Shaping a Minibinder to the Surface of a Rieske Domain

A surface of short strands and loops poses a mixed chemical problem. Aromatic rings lie beside acidic side chains and exposed backbone groups, so a binder must cover nonpolar patches without stranding polar atoms that would otherwise be satisfied by water. Our target is a bacterial Rieske 2Fe-2S domain-containing protein, and the binder is a helical miniprotein of 72 residues. All structures and binding outcomes here come from computation, and none has been measured in the laboratory.

Target sequence: MADDGFVTVARLDDIPAGSVTSVQAGEEEIALAHCDGGFYAVQGHCLHLQGPLGEGHLEGCVLTCPWHGWQYDVRTGKNEFDLAIQLRTYDVQVENGEVRVRVSAGSG

Starting binder sequence: QFYLEAGKLSREEFEEFLERYMAKHYKGFRKWLYKKLKKEGLSEKEIKKEIEERLEEAKEDLIEQYERILNR

Predicted complex (target, then binder):
């Protein structure tokens, strides 16, 4: 397999549909969500006061931060209240029972 | 979406909208948080207080966003 910048962050079976969890990709903490038949990865800390998004509540594809209740669509990273607020998102690949996330290759 | 709908409302209309918005968009979060805090060993009284405080903070943030829209 060519080096495509993806790293394995979880096994598929560890992330049931409707759940979210924190995973580590290199030095980055990521909130990994399973919804809409797919996996979506966003930055692990809320843009409000750095609440741990991977420990929050997922309903559909809307993730609620456990600390102050800010809500984001994990498919786009966009905040549900203020469209100018958007989480960093990451490409996700499922392969051989593994969930893999692409961290910014080469630049950061 | 809150921002798009709230921006169309008078202050009078916004109050009713906010109650419906909170009821709809935080129903699942409220249930989830109750289960989480109960598992962590909090009493019923502690759980109710904690949930209301977090939802009130979210509500205050929504009110502040609406006020910014009005002041534009």
């Amino acid at each position: 397999m060519a080096d495509d910048g993806f790293v394995t962050v979880a096994r598929l079976d560890d992330i049931p549909a409707g759940s979210v969890t924190s995973v580590q990709a290199g030095e980055e903490e990521i909130a990994l969500a399973h919804c809409d038949g797919g996996f979506y990865a966003v930055q692990g800390h809320c843009l409000h006061l750095q609440g741990p998004l991977g420990e929050g509540h997922l309903e559909g594809c809307v993730l609620t931060c456990p600390w102050h209740g800010w809500q984001y669509d994990v498919r786009t990273g966009k905040n549900e209240f203020d469209l100018a607020i958007q989480l960093r998102t990451y490409d996700v690949q499922v392969e051989n029972g593994e969930v893999r996330v692409r961290v910014s290759a080469g630049s950061g | 979406q809150f921002y798009l709908e709230a921006g169309k409302l008078s202050r009078e209309e916004f109050e009713e909208f906010l109650e419906r918005y909170m009821a709809k968009h935080y129903k699942g979060f409220r249930k989830w948080l109750y289960k989480k805090l109960k598992k962590e060993g909090l009493s019923e009284k502690e759980i109710k207080k904690e949930i209301e405080e977090r939802l009130e903070e979210a509500k205050e943030d929504l009110i502040e966003q609406y006020e910014r829209i009005l002041n534009r």

At the start, the binder's second helix lays His25, Tyr26, Phe29 and Trp32 across the target's Glu55 to His57 and Thr64 to Gln71 stretches. From the third helix, Arg54 and Asp61 make hydrogen bonds and Gln65 meets target Asp82. Binder Phe2 and Leu62 both rest against target Phe81. Every swap is made in the binder, and each design is compared with the baseline, the best design so far, which stays in place unless a replacement is stated.

The first design, Tyr26Gln, is far inferior by the score. The tyrosine lies against target Gly69 and Gln71 and hydrogen-bonds to the Gly69 backbone, whereas with glutamine the binder finds no reliable placement. Glutamine can also hydrogen-bond, so the missing feature is probably the ring, with its flat face and rigid reach.

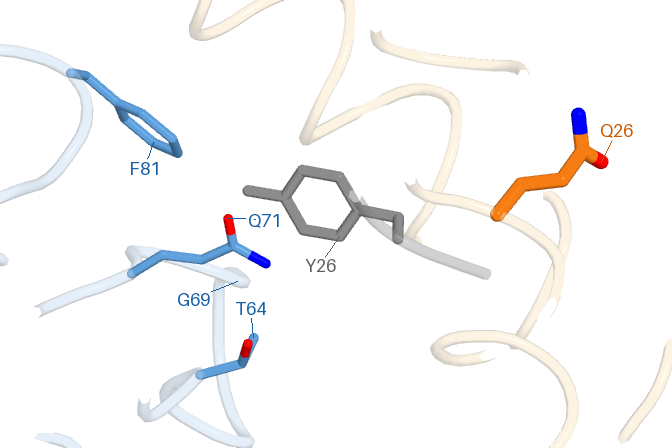
Tyr26Gln laid onto the baseline pose near target Gly69 and Gln71, with the old side chain gray, the new one orange and target residues blue. Each close-up shows one of several predicted models, with close polar atoms joined by dashes; the text follows the consensus of the predictions, so the two can differ.

With Glu52Lys, predicted binding is essentially unchanged. Neither side chain at this third-helix position keeps any contact with the target, which likely explains why even a charge reversal is tolerated.

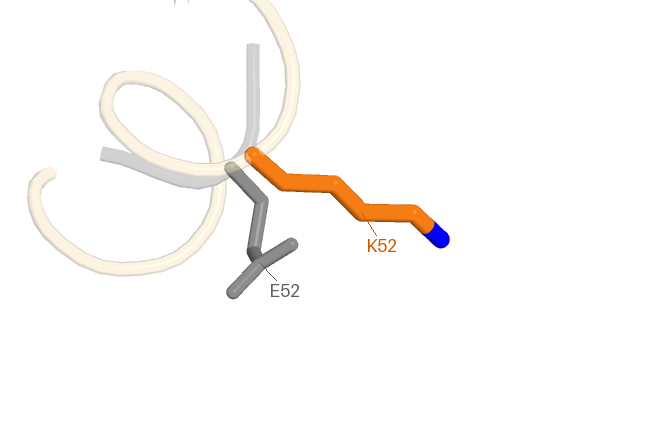
Glu52Lys, with no target residue near enough to draw.

Leu62Thr brings a large predicted loss. Leucine presses against target Phe81, and the threonine variant has no dependable docking arrangement. Shorter, more polar and less suited to a helix, threonine plausibly makes a poor partner for that ring.

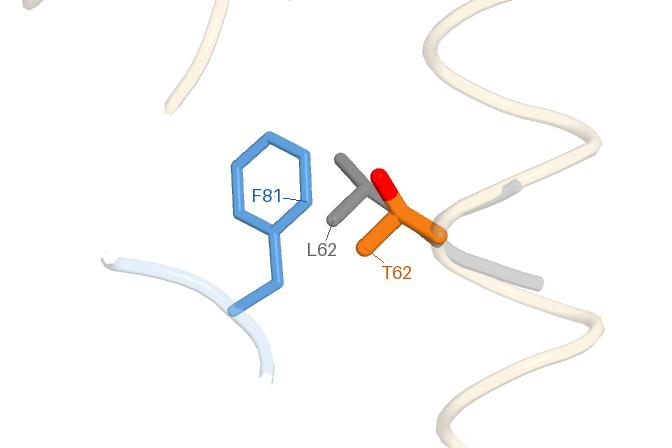
Leu62Thr laid onto the baseline pose, beside target Phe81.

For Phe29Val, predicted affinity falls sharply. The phenyl ring spans target His57, Thr64 and Pro66, and without it the binder's position becomes uncertain. Valine is nonpolar too, but presumably too small to cover this patch.

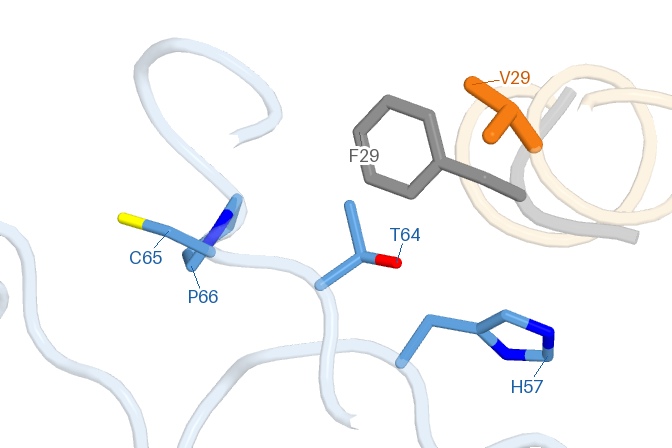
Phe29Val laid onto the baseline pose, with target His57, Thr64 and Pro66.

Phe29Glu also greatly reduces predicted binding. No trustworthy complex emerges to replace the ring's contacts with target His57, Thr64 and Pro66. Glutamate lacks the broad nonpolar face, and burying its charge would probably add a further cost.

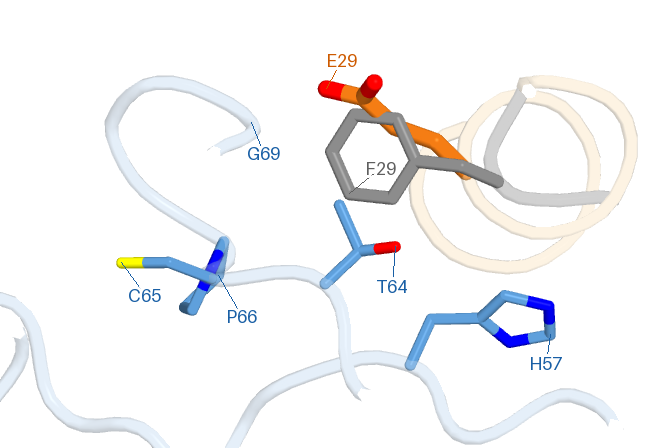
Phe29Glu laid onto the baseline pose, facing target His57, Thr64 and Pro66.

Trp32Glu gives a clear predicted loss. The indole covers target Glu55, Gly56, His57 and Pro66, while glutamate holds on to none of them. The interface rearranges: binder Leu18 reaches target Phe81, Tyr21 takes over from His25 in bonding to target Gln71, Arg54 shifts from the target's Pro66 backbone to that of Trp67, and Phe29 leaves target His57. Tryptophan seems to hold this end of the helix in place.

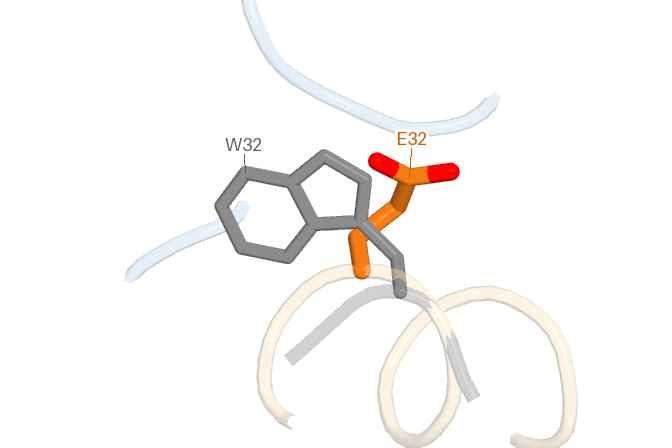
Trp32Glu with the old binder laid onto the new pose, and no target residue close enough to show.

Leu62Phe is much inferior by the score. An aromatic partner for target Phe81 sounds reasonable, yet the leucine contact gives way to an unresolved binding mode. Since smaller threonine also fares badly, the position appears to need a particular shape as well as nonpolar character.

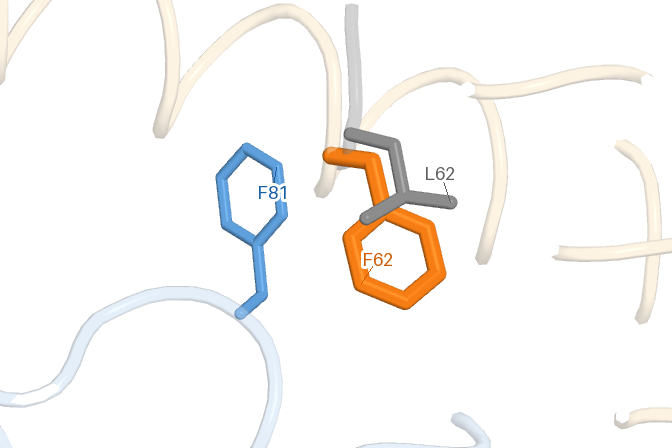
Leu62Phe next to target Phe81.

Combining Gln1Met, Phe29Trp and Leu62Met makes predicted affinity fall steeply. Gln1 only grazes target Glu80 and Leu83, but the other swaps alter the contacts with the target's His57 patch and Phe81, and the binder no longer docks convincingly. Those two are the likelier causes, though their effects cannot be separated.

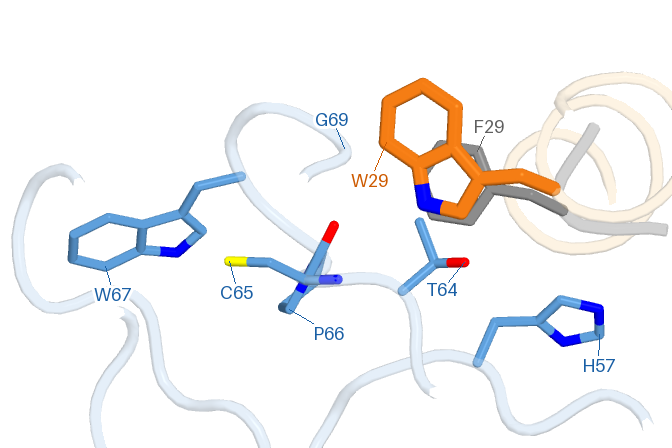
Phe29Trp among target His57, Thr64, Pro66 and Trp67.

With Tyr21Phe, predicted binding is reduced. Tyrosine just brushes target Glu80; phenylalanine instead settles against target Phe81, while binder Gln65 loses target Asp82. Removing the hydroxyl thus yields a new nonpolar contact without a net benefit, and the contacts do not fully explain why.

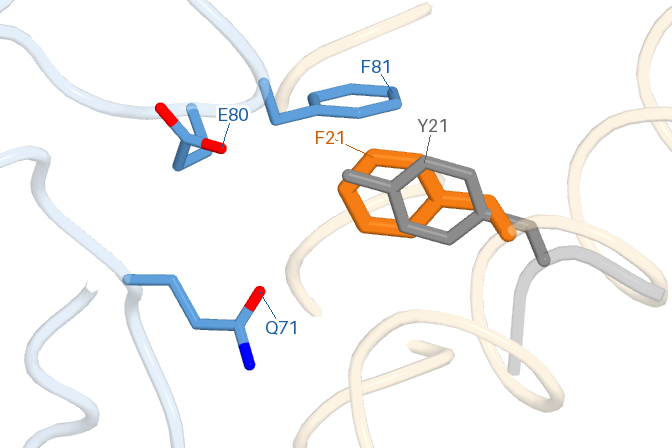
Tyr21Phe near target Gln71, Glu80 and Phe81.

Phe2Leu, Phe29Tyr and Ala58Glu together produce a large predicted loss. They remove a ring from beside target Phe81, add a hydroxyl at the target's His57 patch, and put a charge where alanine skims target His68 and Gly69. Any of these might account for the lack of a well-defined complex.

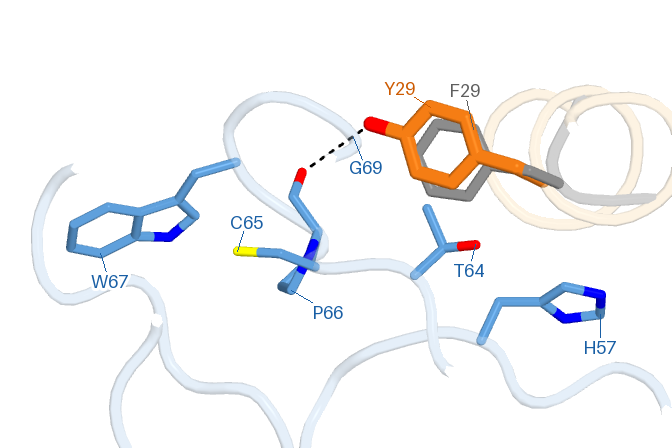
Phe29Tyr with target His57, Thr64 and Pro66.

The design with Tyr21His, Arg54Tyr and Leu62Ile is far inferior by the score. In the baseline, Tyr21 is marginal to target Glu80, Arg54 bonds to the target's Pro66 backbone, and Leu62 meets target Phe81. The variant cannot be placed with confidence. Losing arginine's long hydrogen-bond donor or moving leucine's branch point could each contribute.

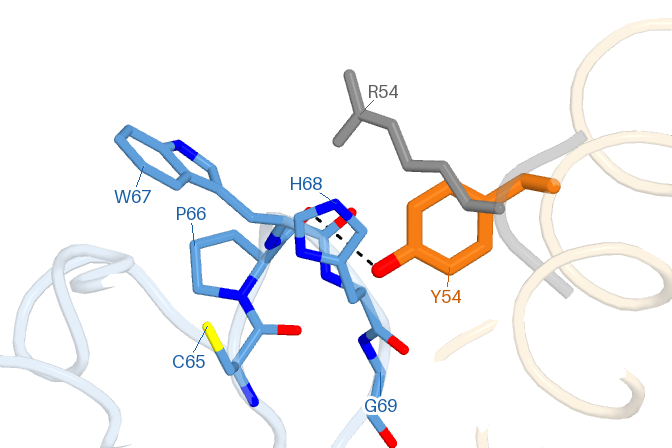
Arg54Tyr beside target Pro66, Trp67 and His68.

Under Gln1Asn, Tyr26Leu and Glu57Ile, predicted affinity falls. Position 1 stays at the fringe of target Glu80 and Leu83, and Ile57 makes firmer contact with target His68 than glutamate does. Leu26 keeps target Gln71 but gives up both the packing and the hydrogen bond at target Gly69, which makes it the leading suspect.

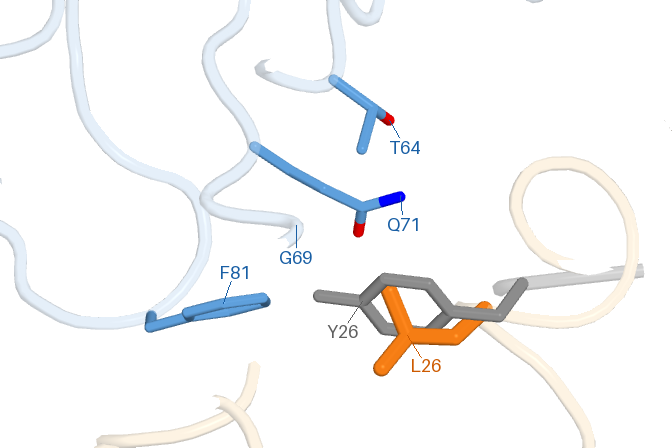
Tyr26Leu near target Gly69 and Gln71.

Ala58Val delivers a clear predicted gain and becomes the baseline. Like alanine, valine only lightly touches target His68 and Gly69, so the differences lie elsewhere. Binder Gln65 moves from target Asp82 to Trp70, Ile69 meets target Asp82, and Arg72 forms a salt bridge with that aspartate, while Phe29 loses target Pro66. The added bulk may adjust how the third helix sits.

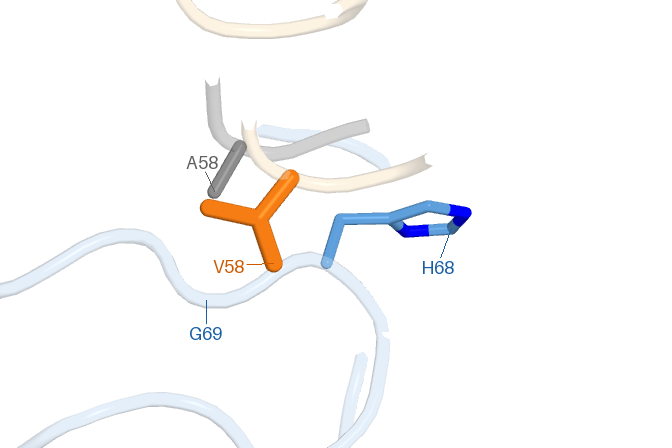
Ala58Val alongside target His68 and Gly69.

On this baseline, Glu5Gln, Phe29Tyr and Leu62Ile greatly reduce predicted binding. Glu5 has no lasting target contact, whereas Phe29 covers target His57 and Thr64 and Leu62 adjoins target Phe81. The docking is again uncertain, which suggests that at least one of the latter positions resists even a conservative swap.

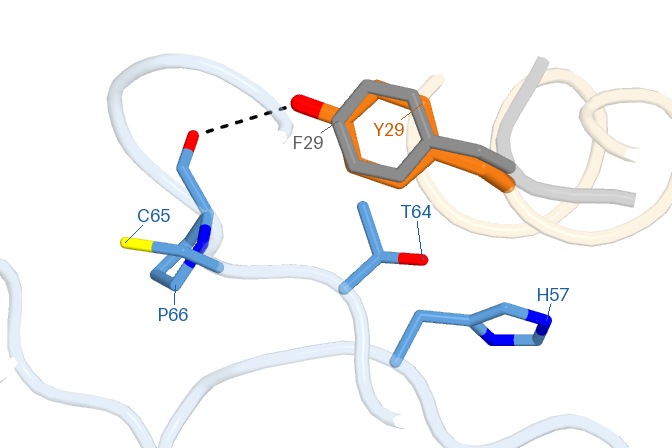
Phe29Tyr against target His57, Thr64 and Pro66.

With Gln1Ser, Asp61Ser and Gln65Met, predicted binding is improved, and all three swaps pass into the baseline. Position 1 lets go of target Leu83. Asp61, which by now hydrogen-bonds to target His48 and Trp70, gives way to a serine bonded to the target's His68 backbone. Met65 keeps glutamine's contacts with target Trp70 and Phe81 and adds Ile85, while binder Ile69 leaves target Asp82. A flexible nonpolar chain should suit that hydrophobic cluster, but no swap can be credited alone.

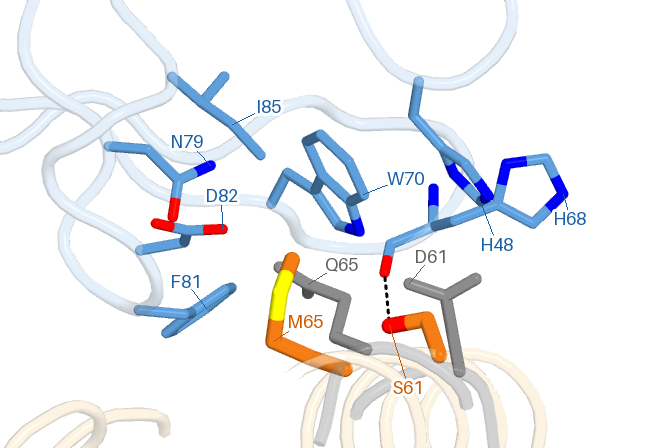
Gln65Met and Asp61Ser with target His48, His68, Trp70, Phe81 and Ile85.

Tyr3Leu, Met65Asp and Ile69Val amount to a predicted loss. Leu3 touches target Phe81 and Asp82 but lacks the backbone-to-backbone hydrogen bond that Tyr3 makes with Phe81. Asp65 abandons the hydrophobic cluster and sits near target Asp82, where like charges probably repel. Position 69 remains peripheral. New contacts from binder Ser1 to target Leu83 and Ser61 to target Trp70 evidently do not compensate.

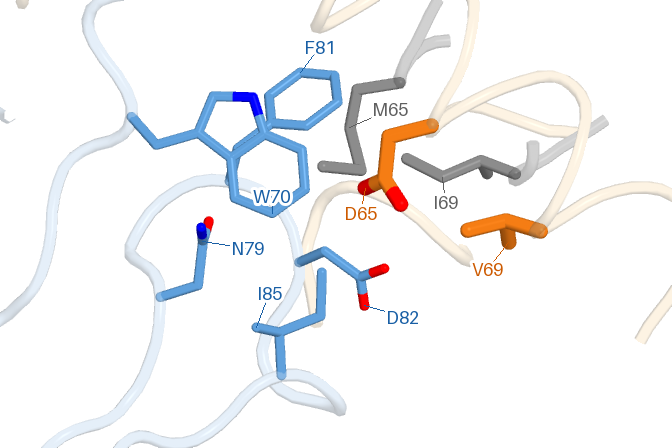
Met65Asp and Ile69Val near target Trp70, Phe81, Asp82 and Ile85.

Glu57Ile on its own leaves predicted affinity about level. Glutamate skims target Trp67 and His68; isoleucine leans on His68, and binder Arg54 trades the target's Pro66 backbone for that of Trp67. This neutral result, although on a later baseline, supports suspecting Tyr26Leu in the earlier combination.

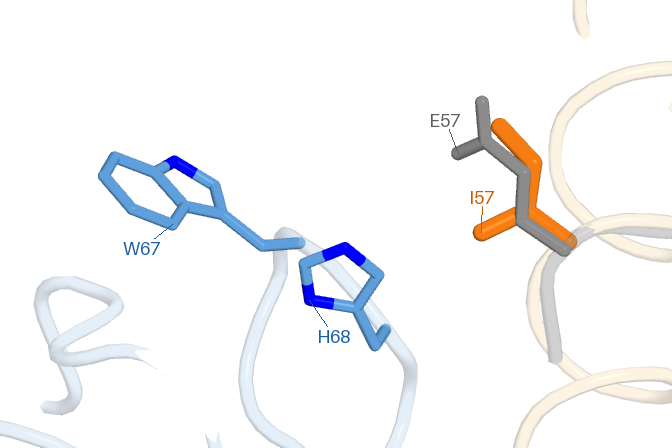
Glu57Ile beside target Trp67 and His68.

For Tyr26Asn, Glu57Arg and Arg72Tyr, the predicted loss is large, and no credible pose remains. The swaps remove the ring at target Gly69 and Gln71, reverse a charge near target His68, and eliminate the salt bridge partner of target Asp82. Tyr26Asn could suffice, by analogy with Tyr26Gln, but is not isolated here.

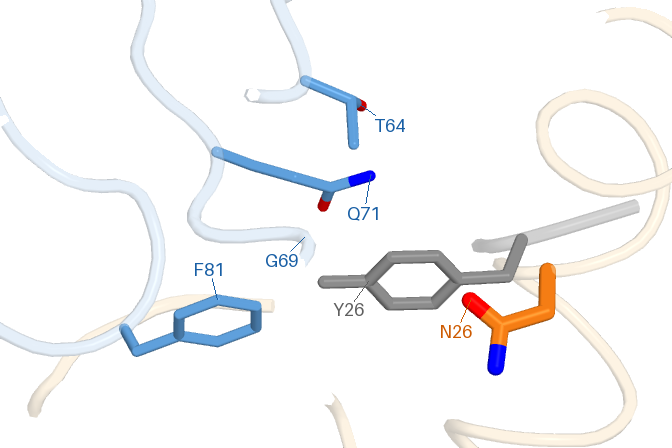
Tyr26Asn near target Gly69 and Gln71.

With Ser10Asn, His25Arg and Asn71Arg, predicted binding is much the same. Binder positions 10 and 71 stay clear of the target. His25 bonds to target Gln71 through a backbone interaction; Arg25 also bonds to Gln71 and adds packing and a salt bridge with target Glu80. An exposed ion pair may gain little over the hydration it replaces.

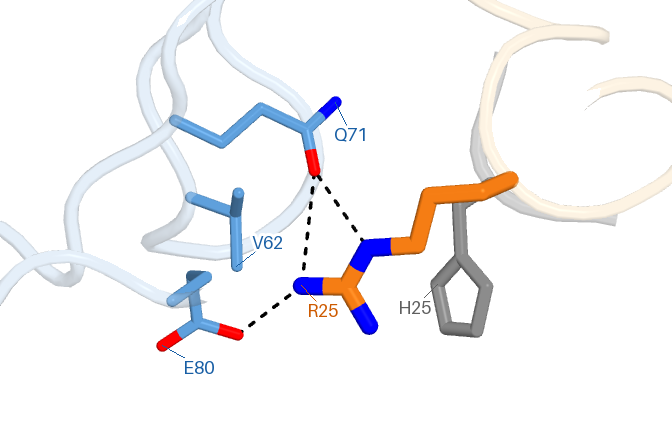
His25Arg with target Gln71 and Glu80.

The best design overall carries Gln1Ser, Ala58Val, Asp61Ser and Gln65Met. It is far superior to the start by the score, and its interface is predicted with confidence.

Final binder sequence: SFYLEAGKLSREEFEEFLERYMAKHYKGFRKWLYKKLKKEGLSEKEIKKEIEERLEEVKESLIEMYERILNR

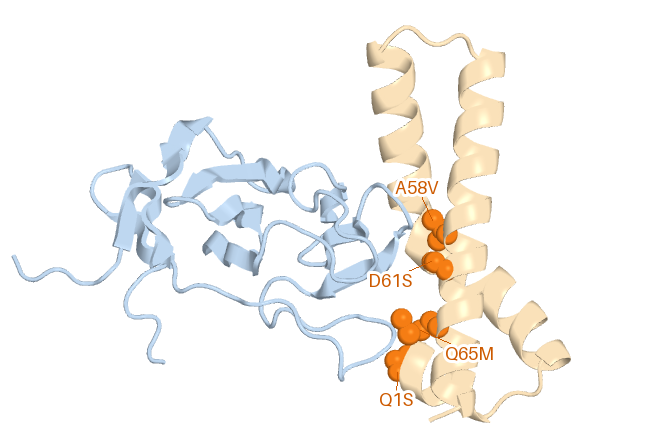
The whole final complex, with the target pale blue, the binder pale orange and side chains that differ from the start as orange spheres.

The predictions favor an interface built on well-fitted rings and nonpolar side chains. On the binder's second helix, they call for tyrosine at 26 to cover target Gly69 and Gln71 and bond to the backbone, phenylalanine at 29 over target His57, Thr64 and Pro66, and tryptophan at 32 by target Gly56 and His57. Target Phe81 is surrounded by binder Phe2, Tyr21, Leu62 and Met65, with a backbone bond from Tyr3, and leucine is the preferred shape at 62.

On the third helix, the predictions favor valine over alanine at 58 and, as part of a combination, serine at 61 with methionine at 65 reaching target Trp70 and Ile85. Binder Arg54 at the target's Pro66 backbone and Arg72 at target Asp82 supply polar links, though neither is tested alone. The changes to avoid are shrinking or charging the aromatic anchors, reshaping Leu62, dropping the Tyr21 hydroxyl and, probably, placing an acid beside target Asp82. Extra contacts at the rim, as from binder positions 25 and 57, bring no evident predicted gain.